The target is an acyl carrier protein from Streptomycetaceae: MTEQQLTAYLVEFIADILDLPPGEVGTDVPLEYLGVDSATALVLVTCLSEYLRREVRPVEVFDHPSVQELAEHLAGPVSEGAGAA

The starting binder is a nanobody, numbered sequentially along its chain: QVQLVESGGGSVQAGGSLRLSCAASGSTDNIVVMGWFRQAPGKEREGVAALIPLIGKPYYANSVKGRFTVSLDNAKNTVYLQMNSLKPEDTALYYCAAKEKYTHDKLLSENYDYWGQGTQVTVSA

Structure prediction before any mutation:
């Protein structure tokens, strides 16, 4: 997954859930400021796990709390345990 | 494996109300969206309403906005479709459906993994 693909996915998800035009989803704004609450973050984590076919945990969203930071994190080096052997 | 069982269909005069129920059972933890679809004779199946159960976010087809309400009873794993101000054009076989994937279009039938057998709704003039 590229950072661009993940950014588009996150923008589309947030715009849909919060009834915003996609252009109004700031990628450098904290997700909480956009209106993403803890229940919405859990839906996001579940959906990201299915999309990426690997476990994404809530702590990853809390530690990377904007679209830009989260997309950069998720697009970064994947777990070495999944593919290294 | 998810099983969906619809109930609550029947016949009603125009202007009347019906409430459909969809009981979900099995491995429901991965379901992201529950939806209601309908198919009238000679027509394609169309999306009516959908719900993201975890957050209660509803979606509606334009033809039913303001008349139909989708809701969830978490304790019973049951999704409801309250249909008010029914019209003869609402006559159709109504299906409950569920999917494990997030997609932009909640009302596209091709995106749903699990389907009930349907319940008939008939609205007479």
């Amino acid at each position: 997954m590229t950072e661009q693909q993940l950014t588009a996915y996150l923008v589309e998800f947030i715009a849909d859930i919060l009834d915003l035009p996609p252009g109004e989803v700031g990628t450098d704004v904290p997700l909480e400021y956009l209106g993403v609450d803890s229940a919405t973050a859990l839906v996001l984590v579940t959906c990201l796990s299915e999309y990426l076919r690997r476990e994404v945990r809530p702590v990853e969203v809390f530690d990377h709390p904007s679209v830009q930071e989260l997309a950069e994190h998720l697009a970064g080096p994947v777990s070495e345990g999944a593919g290294a052997a | 494996q998810v099983q969906l069982v619809e109930s609550g269909g029947g016949s009603v005069q125009a202007g009347g109300s019906l409430r459909l129920s969809c009981a979900a059972s099995g491995s429901t933890d991965n379901i992201v969206v529950m939806g209601w679809f309908r198919q009238a004779p000679g027509k394609e199946r169309e999306g009516v309403a959908a719900l993201i159960p975890l957050i209660g976010k509803p979606y509606y087809a334009n033809s039913v906005k303001g008349r139909f309400t989708v809701s969830l009873d978490n304790a019973k794993n049951t999704v409801y479709l309250q249909m008010n101000s029914l019209k003869p054009e609402d006559t159709a076989l109504y299906y409950c459906a569920a999917k494990e994937k997030y997609t932009h279009d909640k009302l596209l039938s091709e995106n749903y993994d699990y389907w009930g057998q349907g319940t008939q709704v008939t609205v007479s003039a």

All structures and binding effects described here are computed, and none is measured.

Q: The binder's Y59, in CDR2, hydrogen-bonds to target D16 and rests against it. In which direction does Y59L push predicted binding?

A: Sharply downward, with no reliable bound arrangement. Leucine lacks both the hydroxyl and the flat ring, and probably cannot hold the aspartate as tyrosine does. The starting design remains the parent sequence, the best so far, on which each trial builds.

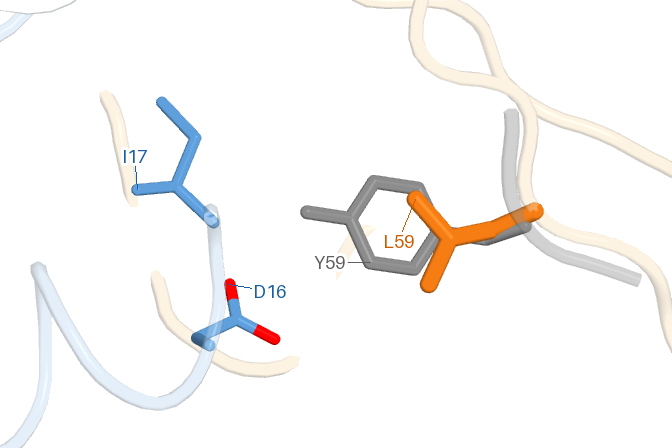
Y59L beside target D16 and I17, with the old side chain gray, the new one orange and target residues blue. Throughout, dashed lines are the polar contacts of just the one model drawn; only those that persist from model to model count as bonds in the text.

Q: Binder K57 forms a salt bridge with target D19, Y59 bonds to D16, and H104 in CDR3 bonds to E12. Could you say whether K57R+Y59R+H104Y is predicted to be favourable?

A: No, it is highly unfavourable, and the model cannot place the binder with confidence. Extra positive charge might seem to suit these acids, but losing Y59 could be enough to explain the drop.

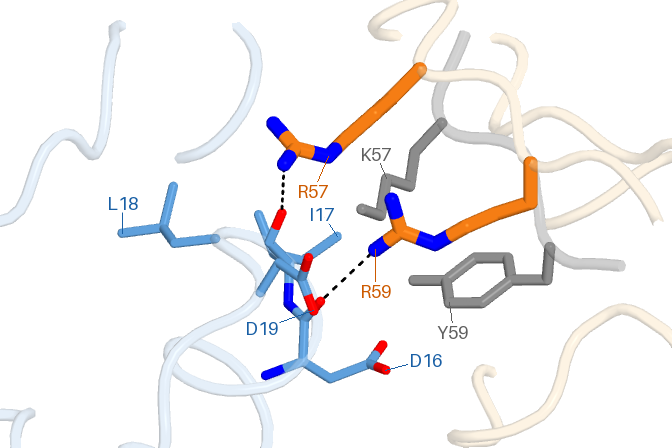
K57R and Y59R near target D16, I17, L18 and D19.

Q: Binder L54, in CDR2, lies against target L42 and V43, while Y59 holds D16. What is the expected effect of L54S+Y59D?

A: It is expected to diminish binding greatly, leaving no dependable complex. Serine offers little surface to the hydrophobic pair, and aspartate at 59 probably repels target D16.

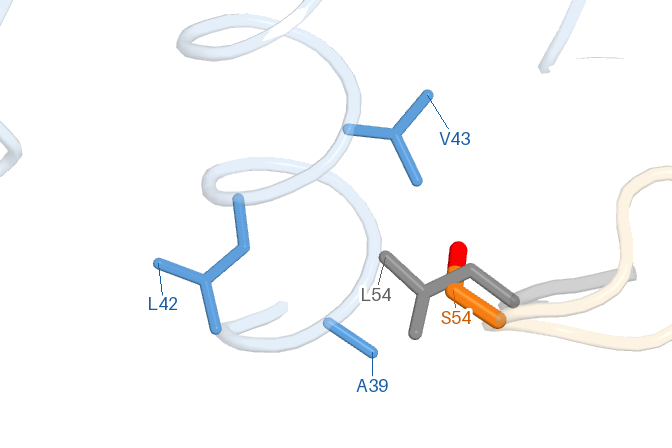
L54S beside target A39, L42 and V43.

Q: The binder's V32, in CDR1, touches target C47, Y59 bonds to D16, and K101 in CDR3 leans on E50. Which way does V32M+Y59N+K101A move predicted binding?

A: Downward, and the binder's position becomes uncertain. The edits remove the tyrosine ring and a positive charge near target E50 while lengthening the side chain at C47. Their shares cannot be separated.

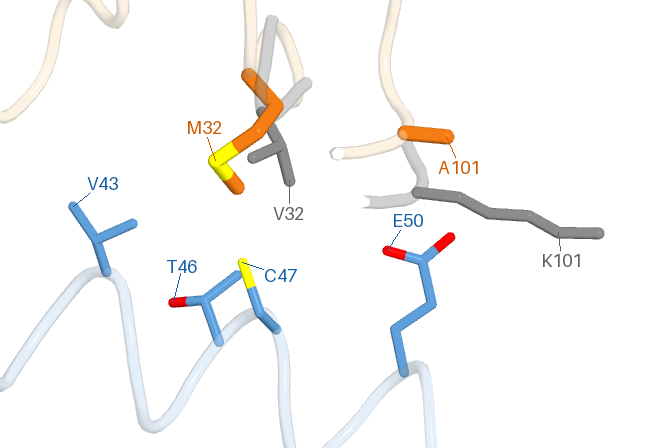
V32M and K101A with target V43, T46, C47 and E50.

Q: Binder K101 rests on target E50, and K106, also in CDR3, forms a salt bridge with D16. Does the model favour K101R+K106R?

A: No, the pair is unfavourable and gives no trustworthy arrangement. Both charges survive, so arginine's broader tip may fit poorly at one or both sites.

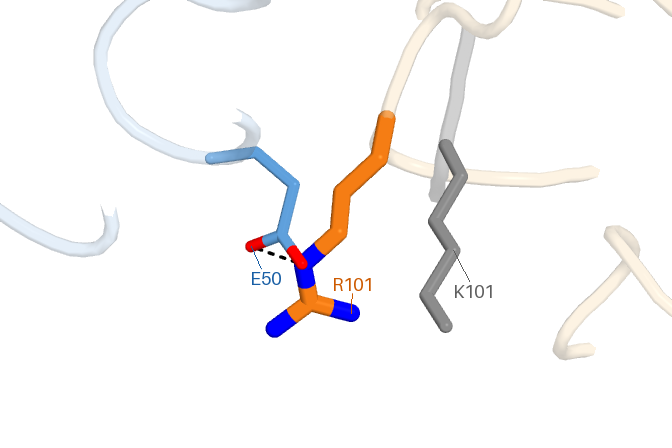
K101R beside target E50.

Q: Binder L54 contacts target L42 and V43, and K106 pairs with D16. What is L54P+K106N expected to do?

A: It is expected to weaken binding severely, with no convincing placement. Asparagine gives up the charge that complements the aspartate, and proline may distort CDR2.

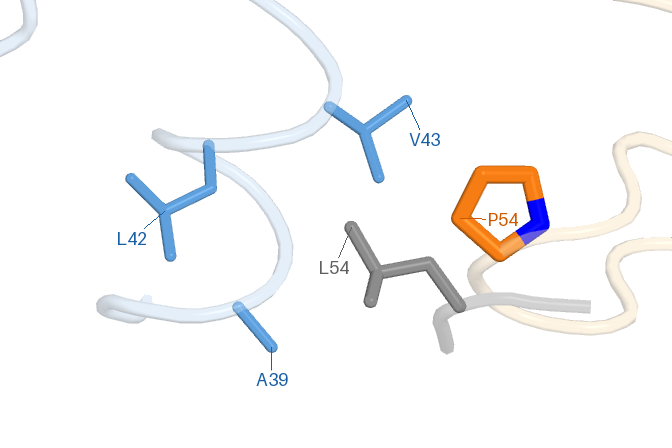
L54P with target A39, L42 and V43.

Q: Binder Y59 and Y102 both hydrogen-bond to target D16, and Y102, in CDR3, also lies against F13 and C47. Where does Y59M+Y102N take predicted binding?

A: Far downward, and no clear complex emerges. Two aromatic rings go at once. Methionine cannot replace the hydroxyl at 59, and asparagine is probably too small and polar to cover target F13 and C47.

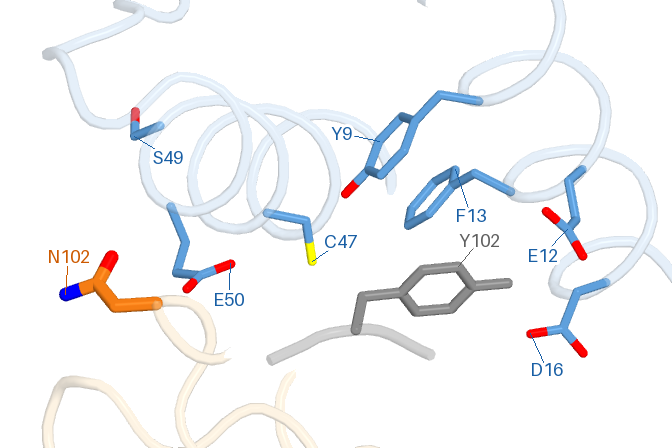
Y102N overlaid on the parent's pose, with target Y9, E12, F13, D16, C47 and E50.

Q: The binder's CDR2 residues I52 and L54 both touch target V43, and L54 also reaches L42. Is I52E+L54E a favourable change in the model?

A: No, it is very unfavourable, and the docking is unreliable. Two carboxylates would face a hydrophobic patch on an already acidic target, probably adding repulsion to the cost of shedding water.

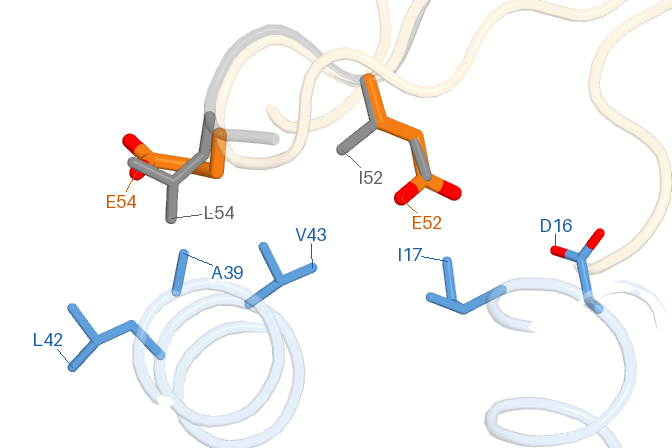
I52E and L54E overlaid on the parent's pose, near target D16, I17, A39, L42 and V43.

Q: Binder H104 sits against target E12 and hydrogen-bonds to it. What effect is expected from H104V?

A: It is expected to enhance binding, and it joins the parent sequence. Valine still touches target E12, without the hydrogen bond, and binder K57 gains contact with target I17. The histidine's bond appears dispensable. A small shift in seating may help, though the contacts do not fully explain the gain.

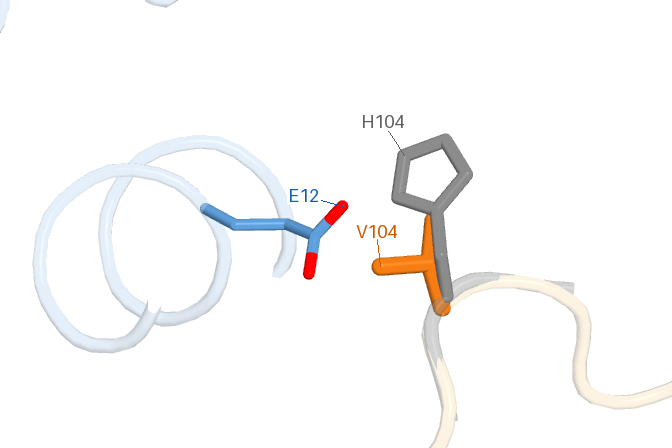
H104V beside target E12.

Q: Binder L54 touches target L42 and V43, and K99 in CDR3 has no lasting target contact. Y102 bonds to D16 and, in this parent, meets Y9, F13 and C47. In which direction does L54G+K99V+Y102W push predicted binding?

A: Steeply downward, with no credible placement, so the parent stays. Glycine removes a side chain and may loosen CDR2, while valine at 99 could alter the shape of CDR3. This trial cannot judge the tryptophan separately.

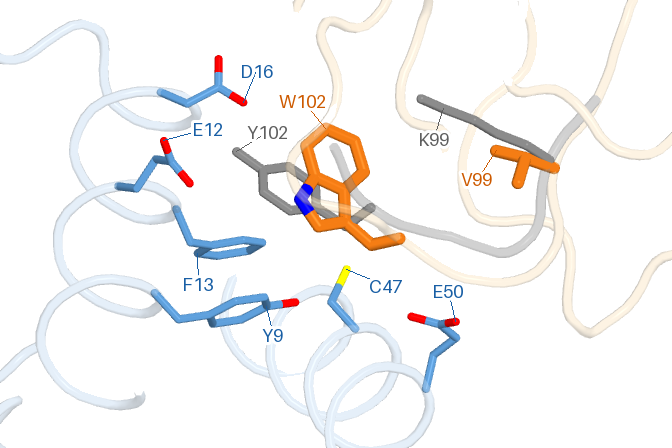
Y102W and K99V overlaid on the parent's pose, with target Y9, E12, F13, D16, C47 and E50.

Q: Binder L54 rests on target L42 and V43, and V104 on E12. Is L54Q+V104R predicted to be favourable?

A: Yes, highly favourable, and both edits enter the parent sequence. Glutamine keeps contact with target V43 but lets go of L42. Arginine reaches both E12 and D16, plausibly because a long, positive side chain suits these acids on neighbouring helical turns. Neither edit can claim the gain alone.

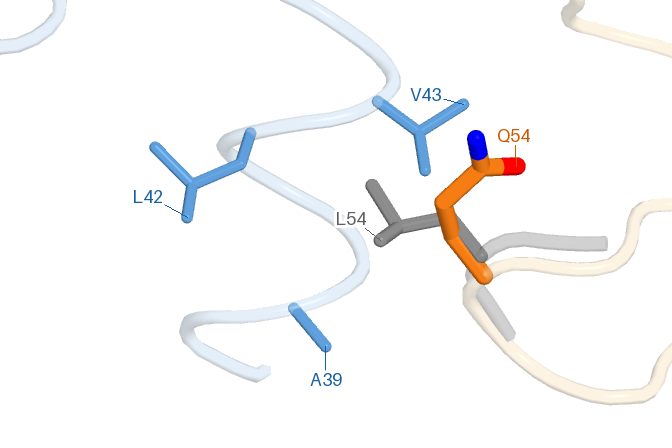
L54Q beside target A39, L42 and V43.

Q: Binder Y59 and K106 hold target D16 by a hydrogen bond and a salt bridge, respectively. What is the expected effect of Y59H+K106Q?

A: It is expected to diminish binding greatly, and the binder finds no reliable position. Both replacements can donate hydrogen bonds, but histidine is shorter than tyrosine and glutamine is uncharged, so polarity alone seems insufficient.

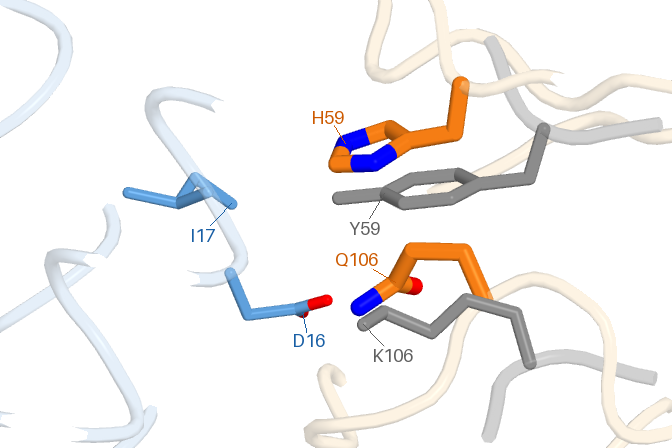
Y59H and K106Q near target D16 and I17.

Q: Binder M34, in CDR1, has no consistent target contact, and E100 in CDR3 only grazes target E50. Y102 meets Y9, F13, D16 and C47, bonding to D16. Which way does M34V+E100R+Y102W move predicted binding?

A: Upward, and all three are carried forward. Tryptophan keeps the tyrosine's contacts, including a hydrogen bond to target D16, and adds E12. V34 stays out of contact, and R100 only brushes target E50. The larger ring may cover the helical surface better and the charge reversal may ease repulsion, but no edit is isolated. Tryptophan's presence here suggests that the earlier loss with L54G+K99V+Y102W owed more to its companions.

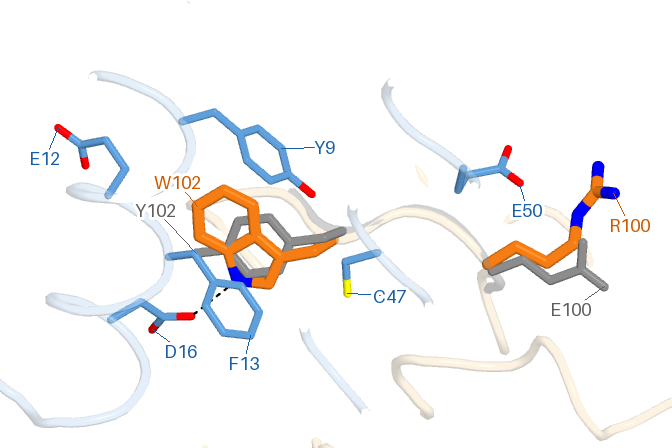
Y102W and E100R with target Y9, E12, F13, D16, C47 and E50.

Q: Binder K57 forms a salt bridge with D19, in a target loop. Does the model find K57R favourable?

A: No, it is unfavourable, and lysine stays. Arginine hydrogen-bonds to the backbone of target D16 and loses the bridge to D19. The charge is unchanged, so lysine's reach and compact tip probably suit that pairing better.

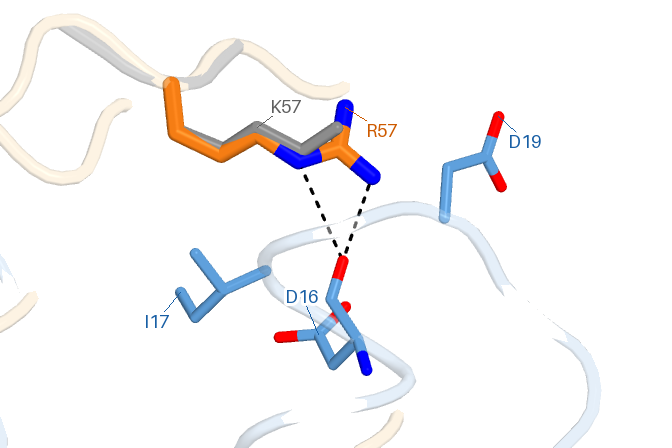
K57R near target D16, I17 and D19.

Q: Binder Y59 still lies against target D16 and bonds to it. What is Y59N expected to do by itself?

A: It is expected to reduce binding sharply. Asparagine makes no lasting contact with the target and is probably too short to reach the aspartate. Together with Y59L, this suggests that the site needs tyrosine's length and its hydroxyl together.

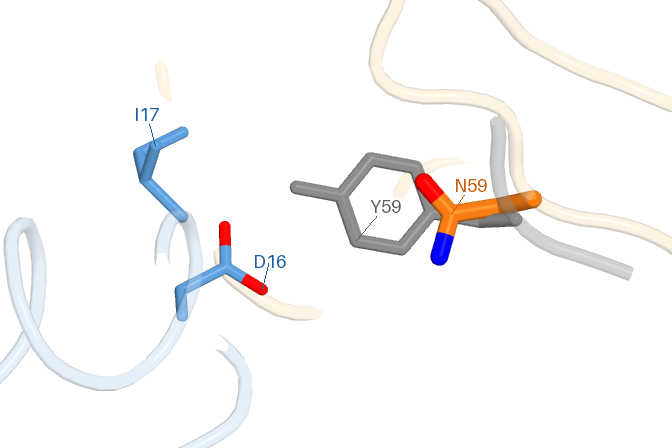
Y59N beside target D16 and I17.

Q: Binder W102 spans target Y9, E12, F13, D16 and C47, bonding to D16, and K106 pairs with that same aspartate. In which direction does W102Y+K106Y push predicted binding?

A: Far downward, with no dependable complex. Earlier parents accommodate tyrosine at 102, so the likelier cause is replacing the charged lysine with a bulky neutral ring, although both edits may contribute.

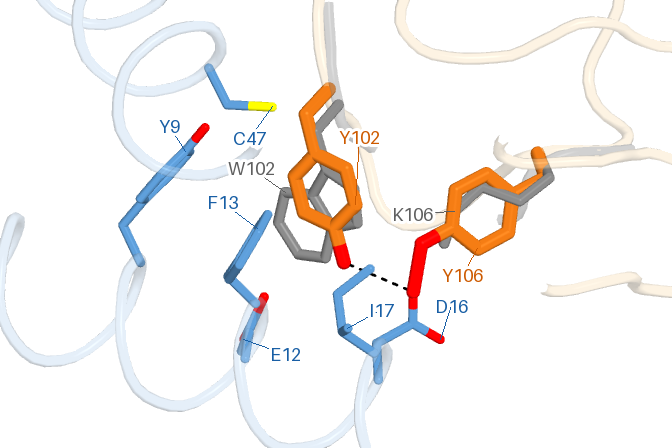
W102Y and K106Y with target Y9, E12, F13, D16, I17 and C47.

Q: In this parent, binder I52 only skims target I17 and V43, Y59 bonds to D16, and R104 forms a salt bridge with E12. Is I52N+Y59W+R104W predicted to be favourable?

A: No, it is strongly unfavourable, and the placement is uncertain. The edits remove the hydroxyl at 59 and the charge at 104, and two tryptophans may crowd the target helix.

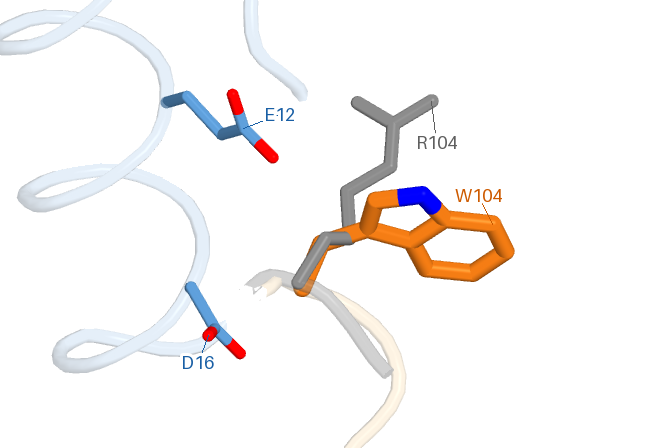
R104W beside target E12 and D16.

Q: Binder V33, in CDR1, has no regular target contact, and Q54 touches target V43. What is the expected effect of V33T+Q54L?

A: It is expected to diminish binding, so neither edit is kept. Leucine regains target L42 alongside V43, and threonine stays out of contact. The contacts do not explain the loss: glutamine may suit the site better, or threonine may disturb CDR1.

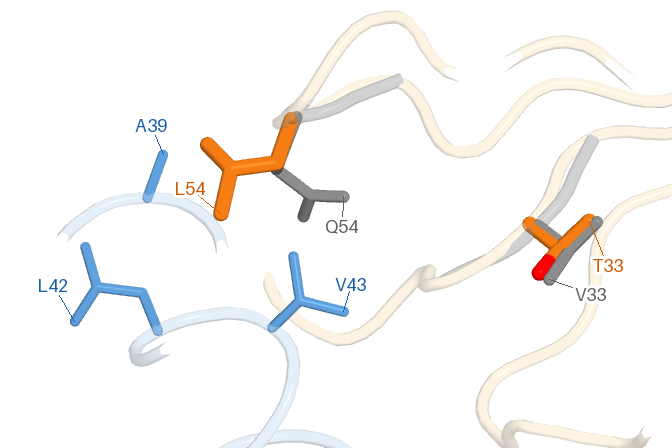
Q54L and V33T with target A39, L42 and V43.

The best design carries M34V+L54Q+E100R+Y102W+H104R. It has a confidently modelled interface and is predicted to bind far better than the start: QVQLVESGGGSVQAGGSLRLSCAASGSTDNIVVVGWFRQAPGKEREGVAALIPQIGKPYYANSVKGRFTVSLDNAKNTVYLQMNSLKPEDTALYYCAAKRKWTRDKLLSENYDYWGQGTQVTVSA

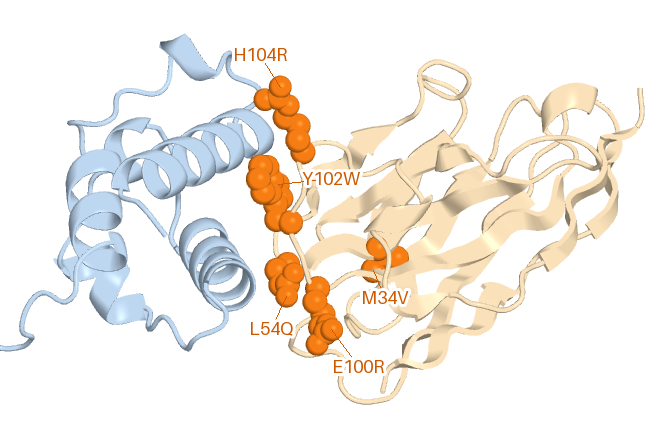
The whole final complex, with the target pale blue, the binder pale orange and side chains that differ from the start shown as orange spheres.

The predictions favor a binder that surrounds target D16, with hydrogen bonds from Y59 and W102 and a salt bridge from K106. Every trial that replaces Y59 or K106 fares worse, though only Y59 is tested alone. The target's other acids are best met by positive side chains: binder K57 at D19, R104 at E12 and K101 at E50.

The less polar surface appears to want a large aromatic at binder position 102, covering target Y9, F13 and C47. Binder V32 also meets C47, and I55, never edited, rests on I17 and A39. Glutamine at 54 serves against target V43, and restoring contact with L42 brings no evident benefit.

The predictions argue against introducing acids at binder positions 52, 54 or 59, shrinking the side chains at 54 or 102, and neutralising K106, although these lessons come from combined edits. They also discourage treating arginine as a substitute for lysine, since on this acidic surface the placement of a charge seems to matter along with its sign.